# Reading a nanobody interface with retinol binding protein 7

The target is retinol binding protein 7: LPALLGCSLLLSSDNFEGYVLALGIDFATRKIANLLKPQKVIEQNGDSFTIHTSGSLKNYLVKFTVGEEFDEDNKGLDNRKCRSLVTWDNDSLTCVQKGEKKNRGWTHWIEGDQLHLVLTTCGQVCKQTFQRA

The starting nanobody, numbered sequentially rather than by an antibody scheme, is: QVKLQQSGGGLVQPGGSLRLSCAASESVPNILSMGWYRQAPGNQRELVATIFRDGEIYYADSVKGRFTISRDNAKNTVYLQMNNLEPGDTAVYYCNLGALDDRGQLEEYWGQGTQVTVSS

Predicted structure:
């Protein structure tokens, strides 16, 4: 997925409120989150990825290898721990985050100079677009 | 190192009033929010009231009209005036301060907690 490499800044976000409400995040934290403009840096080495999100509620880094389950700590968002698995879905990276919240996951993909992210949990769908810097 | 020191609280009869205070040990730059949470035994911590940097104030529905949040920036202090207290207000109250550090990242500070008990 070499097209996902590099730094990207948040351009737009749709229904982030529904997503974070479903995660049980309080109003004060949601309002603060809406004032922030996170950026993403995605690094790839073979099937192994590092996704660094900064400028958000808390900077965090997740590392995984496609096809291998890993323990994910959502510290800084809802602070829940998940057993997560990332797989390829055509040209997209799709993650299933198994834990307390149902149908939790995400999908990253690139179209042109934009990185797209879909976040899901409990029937809520949040769509975000990041612009390659 | 910034520390939040809470004071106030105690035992009061239903209908009574209390004022909570929370003072930061030093001036905190780039404050985004100052507020109060509470946690009763067996329950999750819940947001009670917050003042944001832009001046917007939030109150939980359960306390609207009864609680008033205020701040004194010169004293680095946030207050919660609690009027017409009900037994359901019994909880440990925690102050919270959210600020941006010099790298633009969110830092949160929490007070030690203050018990408020409302009983006849």
């Amino acid at each position: 997925l070499p097209a996902l490499l590099g730094c990207s800044l948040l351009l737009s976000s749709d229904n982030f409120e529904g997503y974070v409400l479903a995660l049980g995040i309080d109003f004060a934290t949601r309002k603060i989150a809406n004032l922030l403009k996170p950026q993403k840096v995605i690094e790839q080495n073979g099937d192994s990825f590092t996704i660094h999100t900064s400028g958000s509620l808390k900077n965090y880094l997740v590392k995984f290898t496609v096809g291998e389950e890993f323990d994910e700590d959502n510290k800084g968002l809802d602070n829940r721990k998940c057993r997560s698995l990332v797989t390829w879905d055509n040209d997209s990276l799709t993650c299933v985050q198994k834990g307390e919240k149902k149908n939790r996951g995400w999908t990253h993909w690139i179209e042109g100079d934009q990185l797209h992210l879909v976040l899901t949990t409990c029937g809520q769908v949040c769509k975000q677009t990041f612009q390659r810097a | 190192q910034v520390k939040l020191q809470q004071s106030g609280g105690g035992l009061v009869q239903p209908g009574g009033s209390l004022r909570l205070s929370c003072a930061a040990s030093e001036s905190v730059p780039n404050i985004l929010s100052m507020g109060w949470y509470r946690q009763a035994p067996g329950n999750q911590r819940e947001l009670v009231a917050t003042i944001f940097r832009d001046g917007e104030i939030y109150y939980a529905d359960s306390v609207k009209g009864r609680f008033t949040i205020s701040r004194d920036n010169a004293k680095n202090t946030v207050y919660l005036q609690m009027n017409n207290l009900e037994p359901g207000d019994t909880a440990v109250y925690y102050c919270n301060l959210g600020a941006l550090d010099d790298r633009g990242q969110l830092e949160e500070y929490w007070g030690q907690g203050t018990q408020v008990t409302v009983s006849s």

Every structure and outcome below is a computational prediction about the binding interface, not a measurement.

## Round 1: Glu56Trp and Gln105Leu

The binder's Glu56, in CDR2, lies against target Lys31 and forms a salt bridge with it. Its Gln105, in CDR3, hydrogen-bonds to target Asn59. Together, Glu56Trp and Gln105Leu are predicted to disfavor complex formation by a wide margin, so the starting design remains the incumbent, the best so far.

The variant cannot be placed reliably on the target. Trading a charge pair for a bulky indole is a plausible cause, but the hydrogen-bonding amide goes too, and the effects cannot be separated.

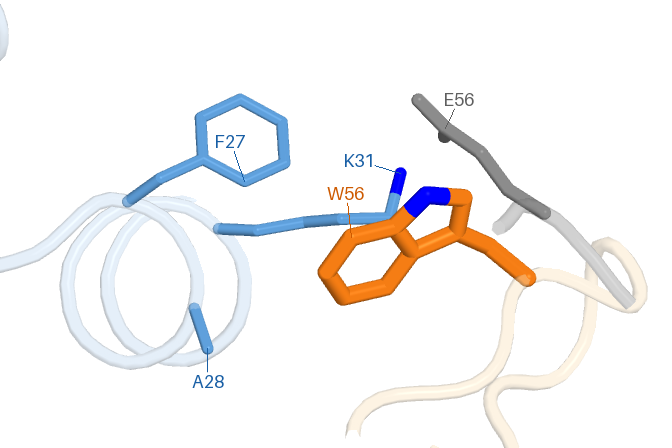
Glu56Trp near target Phe27, Ala28 and Lys31, with the old side chain in gray, the new one in orange and target residues in blue. Only one of the repeated predictions is pictured each time, with dashes for its possible hydrogen bonds; only those that persist from model to model count as bonds in the text.

## Round 2: Leu106Asn

The binder's Leu106, in CDR3, rests against target Ile32 on a helix and Leu57 on a loop. If Leu106Asn were made, binding would be expected to weaken, and the incumbent stays.

No dependable binding geometry emerges. Asparagine is close to leucine in shape, so polarity is the likely problem: an amide between aliphatic side chains gives up water without gaining a hydrogen-bond partner.

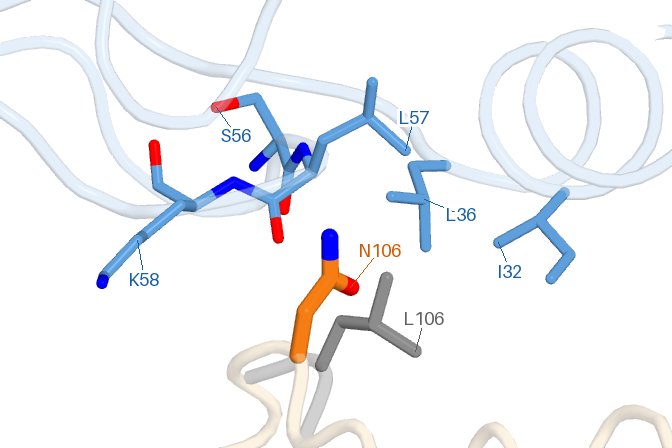
Leu106Asn, overlaid on the earlier design's pose, near target Ile32, Leu36 and Leu57.

## Round 3: Leu32Phe, Asp54Gln and Leu106Phe

On the binder, Leu32 in CDR1 grazes target Ile32, Asp54 in CDR2 pairs with target Lys31, and Leu106 meets target Ile32 and Leu57. The variant with Leu32Phe, Asp54Gln and Leu106Phe is predicted to bind much less strongly, and it is dropped.

Its position on the target is unresolved. Both phenylalanines preserve hydrophobicity, but rigid rings may not fit where leucines do. The lost charge at position 54 could also contribute.

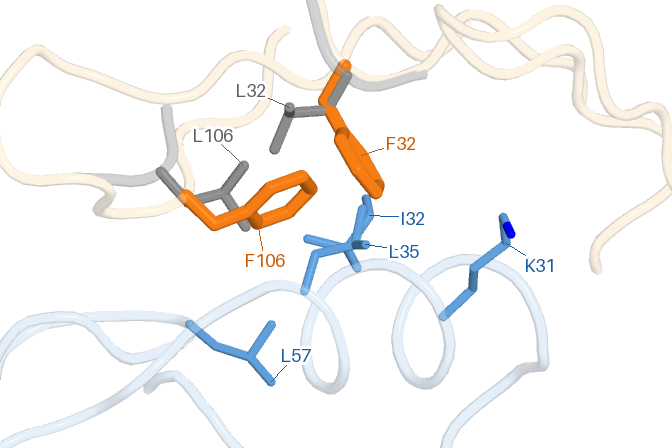
Leu106Phe and Leu32Phe, overlaid on the earlier design's pose, with target Lys31, Ile32, Leu35 and Leu57.

## Round 4: Phe52Asp

The binder's Phe52, in CDR2, covers Phe27, Ala28 and Lys31 on the target helix. The predicted effect of Phe52Asp on binding is strongly unfavorable, so Phe52 stays.

The prediction settles on no convincing complex. An acid beside lysine might look attractive, but this patch is largely nonpolar, including the lysine's hydrocarbon stem. Aspartate probably removes useful hydrophobic surface and is costly to bury.

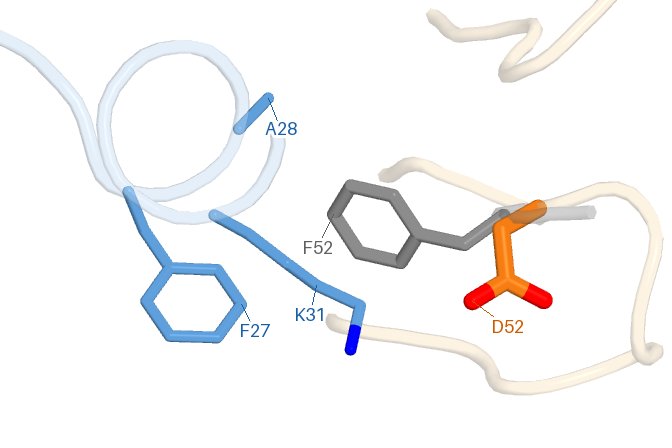
Phe52Asp, overlaid on the earlier design's pose, beside target Phe27, Ala28 and Lys31.

## Round 5: Ser33Tyr and Asp54Glu

The binder's Ser33, in CDR1, makes only glancing contact with target Ile32, while Asp54 has its salt bridge to target Lys31. After Ser33Tyr and Asp54Glu, the modelled interface is plausibly less stable, and neither is kept.

The docking is too uncertain to read contacts from. Tyrosine may be too large for a spot so near the helix. Glutamate keeps the charge but moves it outward, so it cannot be cleared of blame.

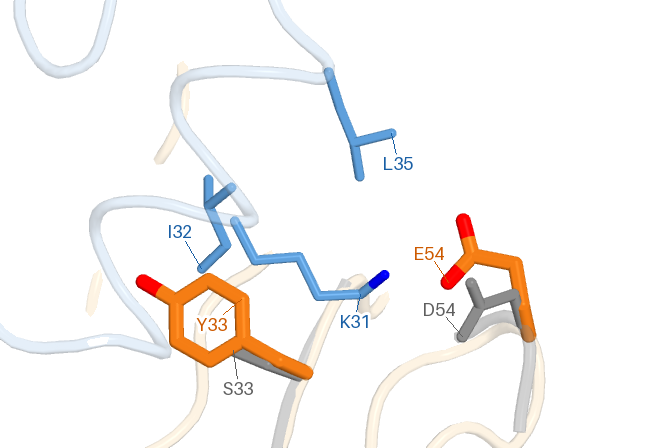
Ser33Tyr and Asp54Glu, overlaid on the earlier design's pose, with target Lys31, Ile32 and Leu35.

## Round 6: Phe52Val, Gly98Arg and Gln105Leu

The binder's Phe52 spans target Phe27, Ala28 and Lys31. In CDR3, Gly98 has no consistent target contact, and Gln105 hydrogen-bonds to target Asn59. The combination of Phe52Val, Gly98Arg and Gln105Leu is predicted to favor complex formation, and it becomes the incumbent.

Val52 keeps contact with target Lys31. Arg98 hydrogen-bonds to target Thr29 and lies along both Thr29 and Ile32, while Leu105 only brushes target Gly55. Elsewhere, binder Leu32 settles against target Ile32, binder Thr50 reaches target Phe27, and the Asp54 salt bridge disappears.

Closer packing along the helix may outweigh the lost polar contacts, though no single substitution can take the credit. Since Gln105Leu is tolerated here, Glu56Trp becomes the likelier culprit in round 1.

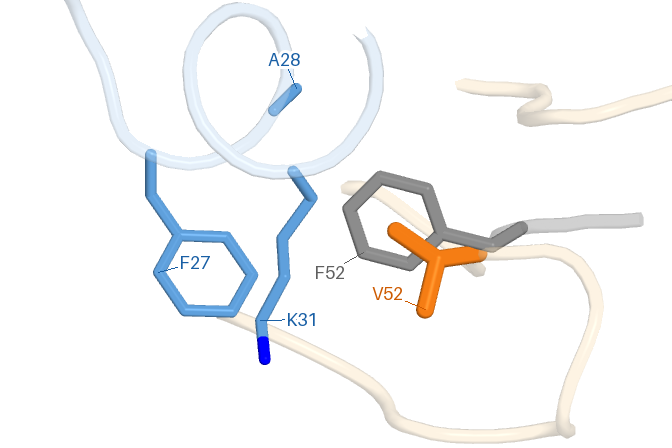
Phe52Val beside target Phe27, Ala28 and Lys31.

## Round 7: Arg53Leu and Leu106Trp

The binder's Arg53, in CDR2, skims target Leu35. In the incumbent, Leu106 nestles among target Ile32, Leu36 and Leu57. If Arg53Leu and Leu106Trp were made, binding would be expected to suffer, so both are set aside.

Leu53 makes firmer contact with target Leu35, and the Asp54 salt bridge returns. Trp106, however, lies against target Leu57 and Lys58, losing Ile32 and Leu36. The indole seems too large for the leucine's niche, which would also fit round 3, although neither aromatic is tested alone.

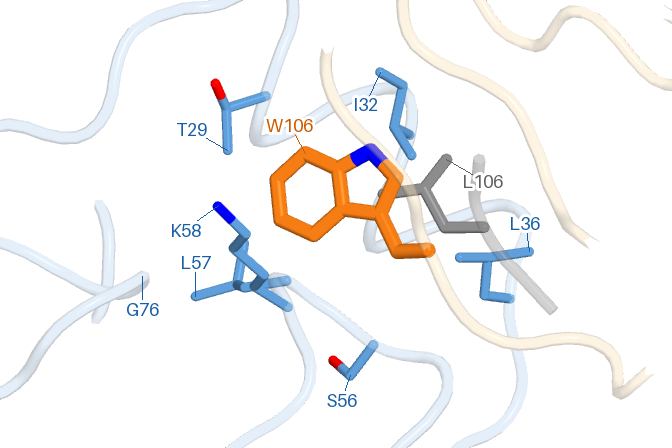
Leu106Trp with target residues including Ile32, Leu36, Leu57 and Lys58.

## Round 8: Ser33Leu and Arg98Pro

The binder's Ser33 is just within reach of target Ile32. Arg98 contacts that same residue and hydrogen-bonds to target Thr29. The Ser33Leu and Arg98Pro variant is predicted to bind more strongly, and it takes over as the incumbent.

Leu33 now meets target Ala28 and Ile32. Pro98 keeps the Ile32 contact but gives up Thr29, so that hydrogen bond appears dispensable. Leucine plausibly fills space that serine leaves empty, without tyrosine's bulk, and proline may stiffen the base of CDR3. Their separate shares are unknown.

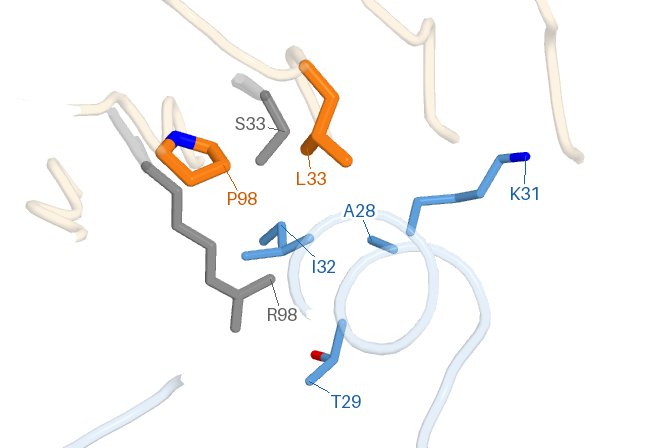
Arg98Pro and Ser33Leu with target Ala28, Thr29, Lys31 and Ile32.

## Round 9: Tyr58Phe and Pro98Thr

The binder's Tyr58, in CDR2, leans on target Phe27, and Pro98 sits against target Ile32. Tyr58Phe with Pro98Thr has a strongly unfavorable predicted effect on binding, leaving the incumbent in place.

Both new residues keep their partners, and the losses appear elsewhere. The binder's framework Leu47 parts from target Asp26 and Phe27, and its Thr50 from target Ala28. This suggests a shift in how the nanobody sits, perhaps because threonine changes the base of CDR3. The missing tyrosine hydroxyl could also matter.

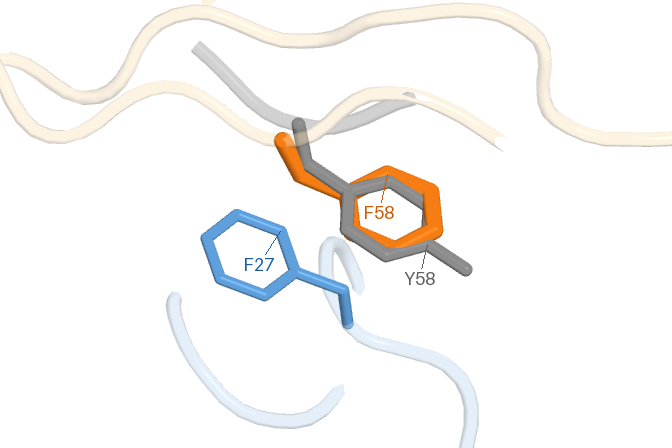
Tyr58Phe next to target Phe27.

## Round 10: Val52Phe, Pro98Arg and Arg103Asp

In the incumbent, binder Val52 touches target Phe27, Pro98 touches target Ile32, and Arg103 in CDR3 has no regular partner. After Val52Phe, Pro98Arg and Arg103Asp, the modelled interface is plausibly about as stable as before. The incumbent is retained.

Phe52 again covers target Phe27, Ala28 and Lys31. Arg98 recovers its hydrogen bond to target Thr29, and Asp103 stays clear of the target. Meanwhile, binder Leu47 and Glu56 lose target Phe27, so gains and losses may cancel.

Neither valine at 52 nor proline at 98 seems indispensable. Leu33 is still present, which hints that it matters in round 8.

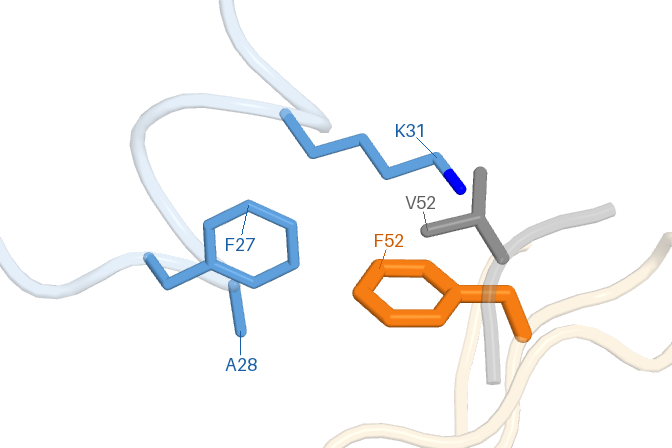
Val52Phe with target Phe27, Ala28 and Lys31.

## Round 11: Leu32Asn and Leu33Val

In CDR1, binder Leu32 contacts target Ile32 and Leu35, while binder Leu33 contacts target Ala28 and Ile32. Leu32Asn and Leu33Val together are predicted to disfavor complex formation strongly, and are not carried forward.

Asn32 keeps target Leu35 but loses target Ile32. Val33 keeps its predecessor's partners and adds target Lys31. That makes the amide on a hydrophobic stretch of helix the more obvious suspect, echoing round 2, though the shorter valine may also fit less snugly.

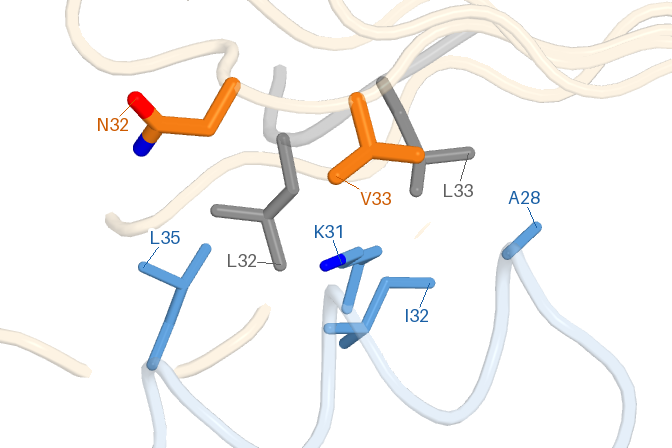
Leu33Val and Leu32Asn with target Ala28, Lys31, Ile32 and Leu35.

## Round 12: Pro98Val, Leu100Ile and Leu105Phe

All three sites lie in the binder's CDR3. Pro98 rests on target Ile32, while Leu100 and Leu105 graze target Leu36 and Gly55, respectively. If Pro98Val, Leu100Ile and Leu105Phe were made, binding would be expected to be severely compromised. The incumbent holds.

Val98 still touches target Ile32, but Ile100 and Phe105 have no lasting contact, and binder Thr50 loses target Ala28. These small changes hardly explain so large a drop. Valine, like threonine in round 9, branches next to the backbone, so position 98 may suit that shape poorly. Both cases involve other substitutions, however.

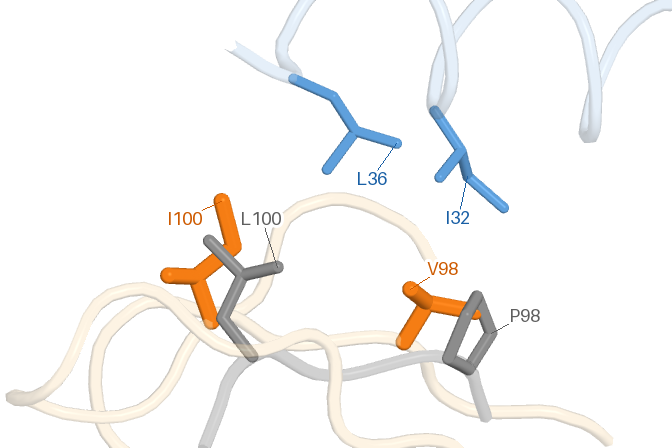
Pro98Val and Leu100Ile with target Ile32 and Leu36.

## Round 13: Leu32Ile

The binder's Leu32 lies against target Ile32 and Leu35. The Leu32Ile variant is predicted to bind more strongly, and it becomes the incumbent.

The new isoleucine has the same partners, while binder Leu33 loses target Ile32 and binder Thr50 loses target Ala28. The gain belongs to this one substitution, but the contacts do not explain it. Moving a methyl branch may improve the fit to the helix or steady CDR1 while preserving size and hydrophobicity.

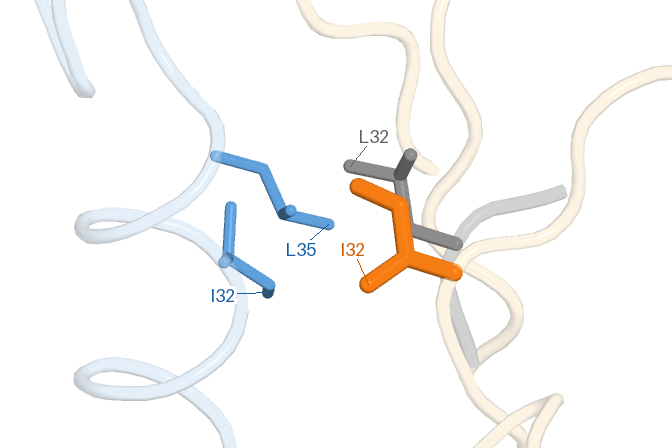
Binder Leu32Ile beside target Ile32 and Leu35.

## Round 14: Gly104Asp

The binder's Gly104, in CDR3, has only a fleeting contact with target Leu36. The predicted effect of Gly104Asp on binding is essentially null, so glycine stays.

Asp104 is just as peripheral. Its carboxylate can probably remain in water, unlike an aspartate at position 52, so it costs little and adds little.

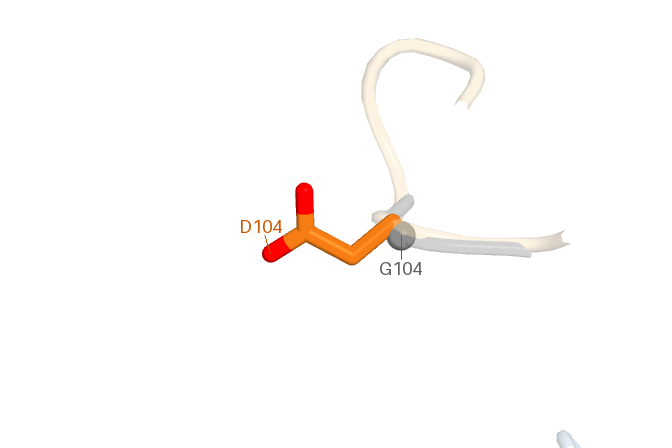
Gly104Asp, with no target residue near enough to be drawn.

## Round 15: Tyr58His

The binder's Tyr58 sets its ring against target Phe27. After Tyr58His, the modelled interface is plausibly as stable as before, and the incumbent is unchanged.

His58 keeps the Phe27 contact, although binder Tyr37 loses its hydrogen bond to target Asp26. A smaller ring seems sufficient here. That weakens the case for the tyrosine hydroxyl in round 9 and points more toward Pro98Thr, though histidine offers polar atoms that phenylalanine lacks.

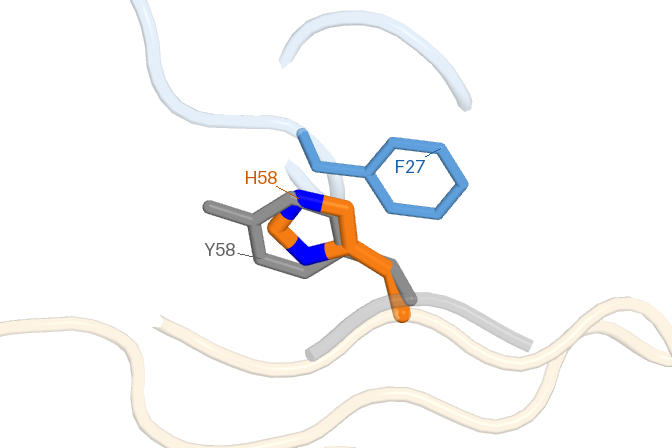
Tyr58His next to target Phe27.

## The best design and what this target wants

The best design is the round 13 variant, which differs from the start by Leu32Ile, Ser33Leu, Phe52Val, Gly98Pro and Gln105Leu. It is predicted to bind far better than the starting nanobody, with moderate confidence in the modelled interface.

Its sequence is: QVKLQQSGGGLVQPGGSLRLSCAASESVPNIILMGWYRQAPGNQRELVATIVRDGEIYYADSVKGRFTISRDNAKNTVYLQMNNLEPGDTAVYYCNLPALDDRGLLEEYWGQGTQVTVSS

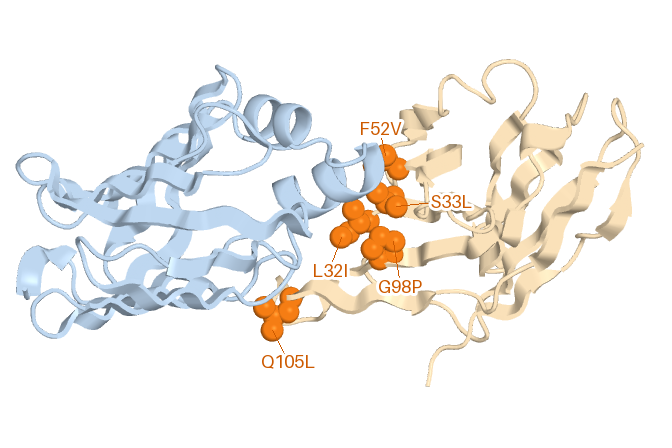
The whole final complex, with the target in pale blue, the binder in pale orange and side chains that differ from the start as orange spheres.

The predictions favor well-fitted nonpolar side chains along the target's helical surface from Phe27 to Leu35. On the binder, that means isoleucine at 32 against target Ile32 and Leu35, leucine at 33 against target Ala28, and leucine at 106 between target Ile32 and Leu57. Proline at 98 also meets target Ile32, with arginine a plausible alternative.

Target Phe27 is surrounded by binder Leu47, Thr50, Val52, Glu56 and Tyr58. Position 52 appears to accept valine or phenylalanine, and position 58 tyrosine or histidine.

The polar contacts that remain are binder Glu56 with target Lys31 and binder Tyr37 with target Asp26. The first looks worth preserving, while the second seems less critical, as do the lost polar contacts at binder positions 54, 98 and 105.

The clearest things to avoid, according to the predictions, are aspartate at binder position 52 and asparagine at 106. Combined substitutions also argue, less firmly, against asparagine at 32, threonine or valine at 98, and large aromatics at 32, 33, 56 and 106.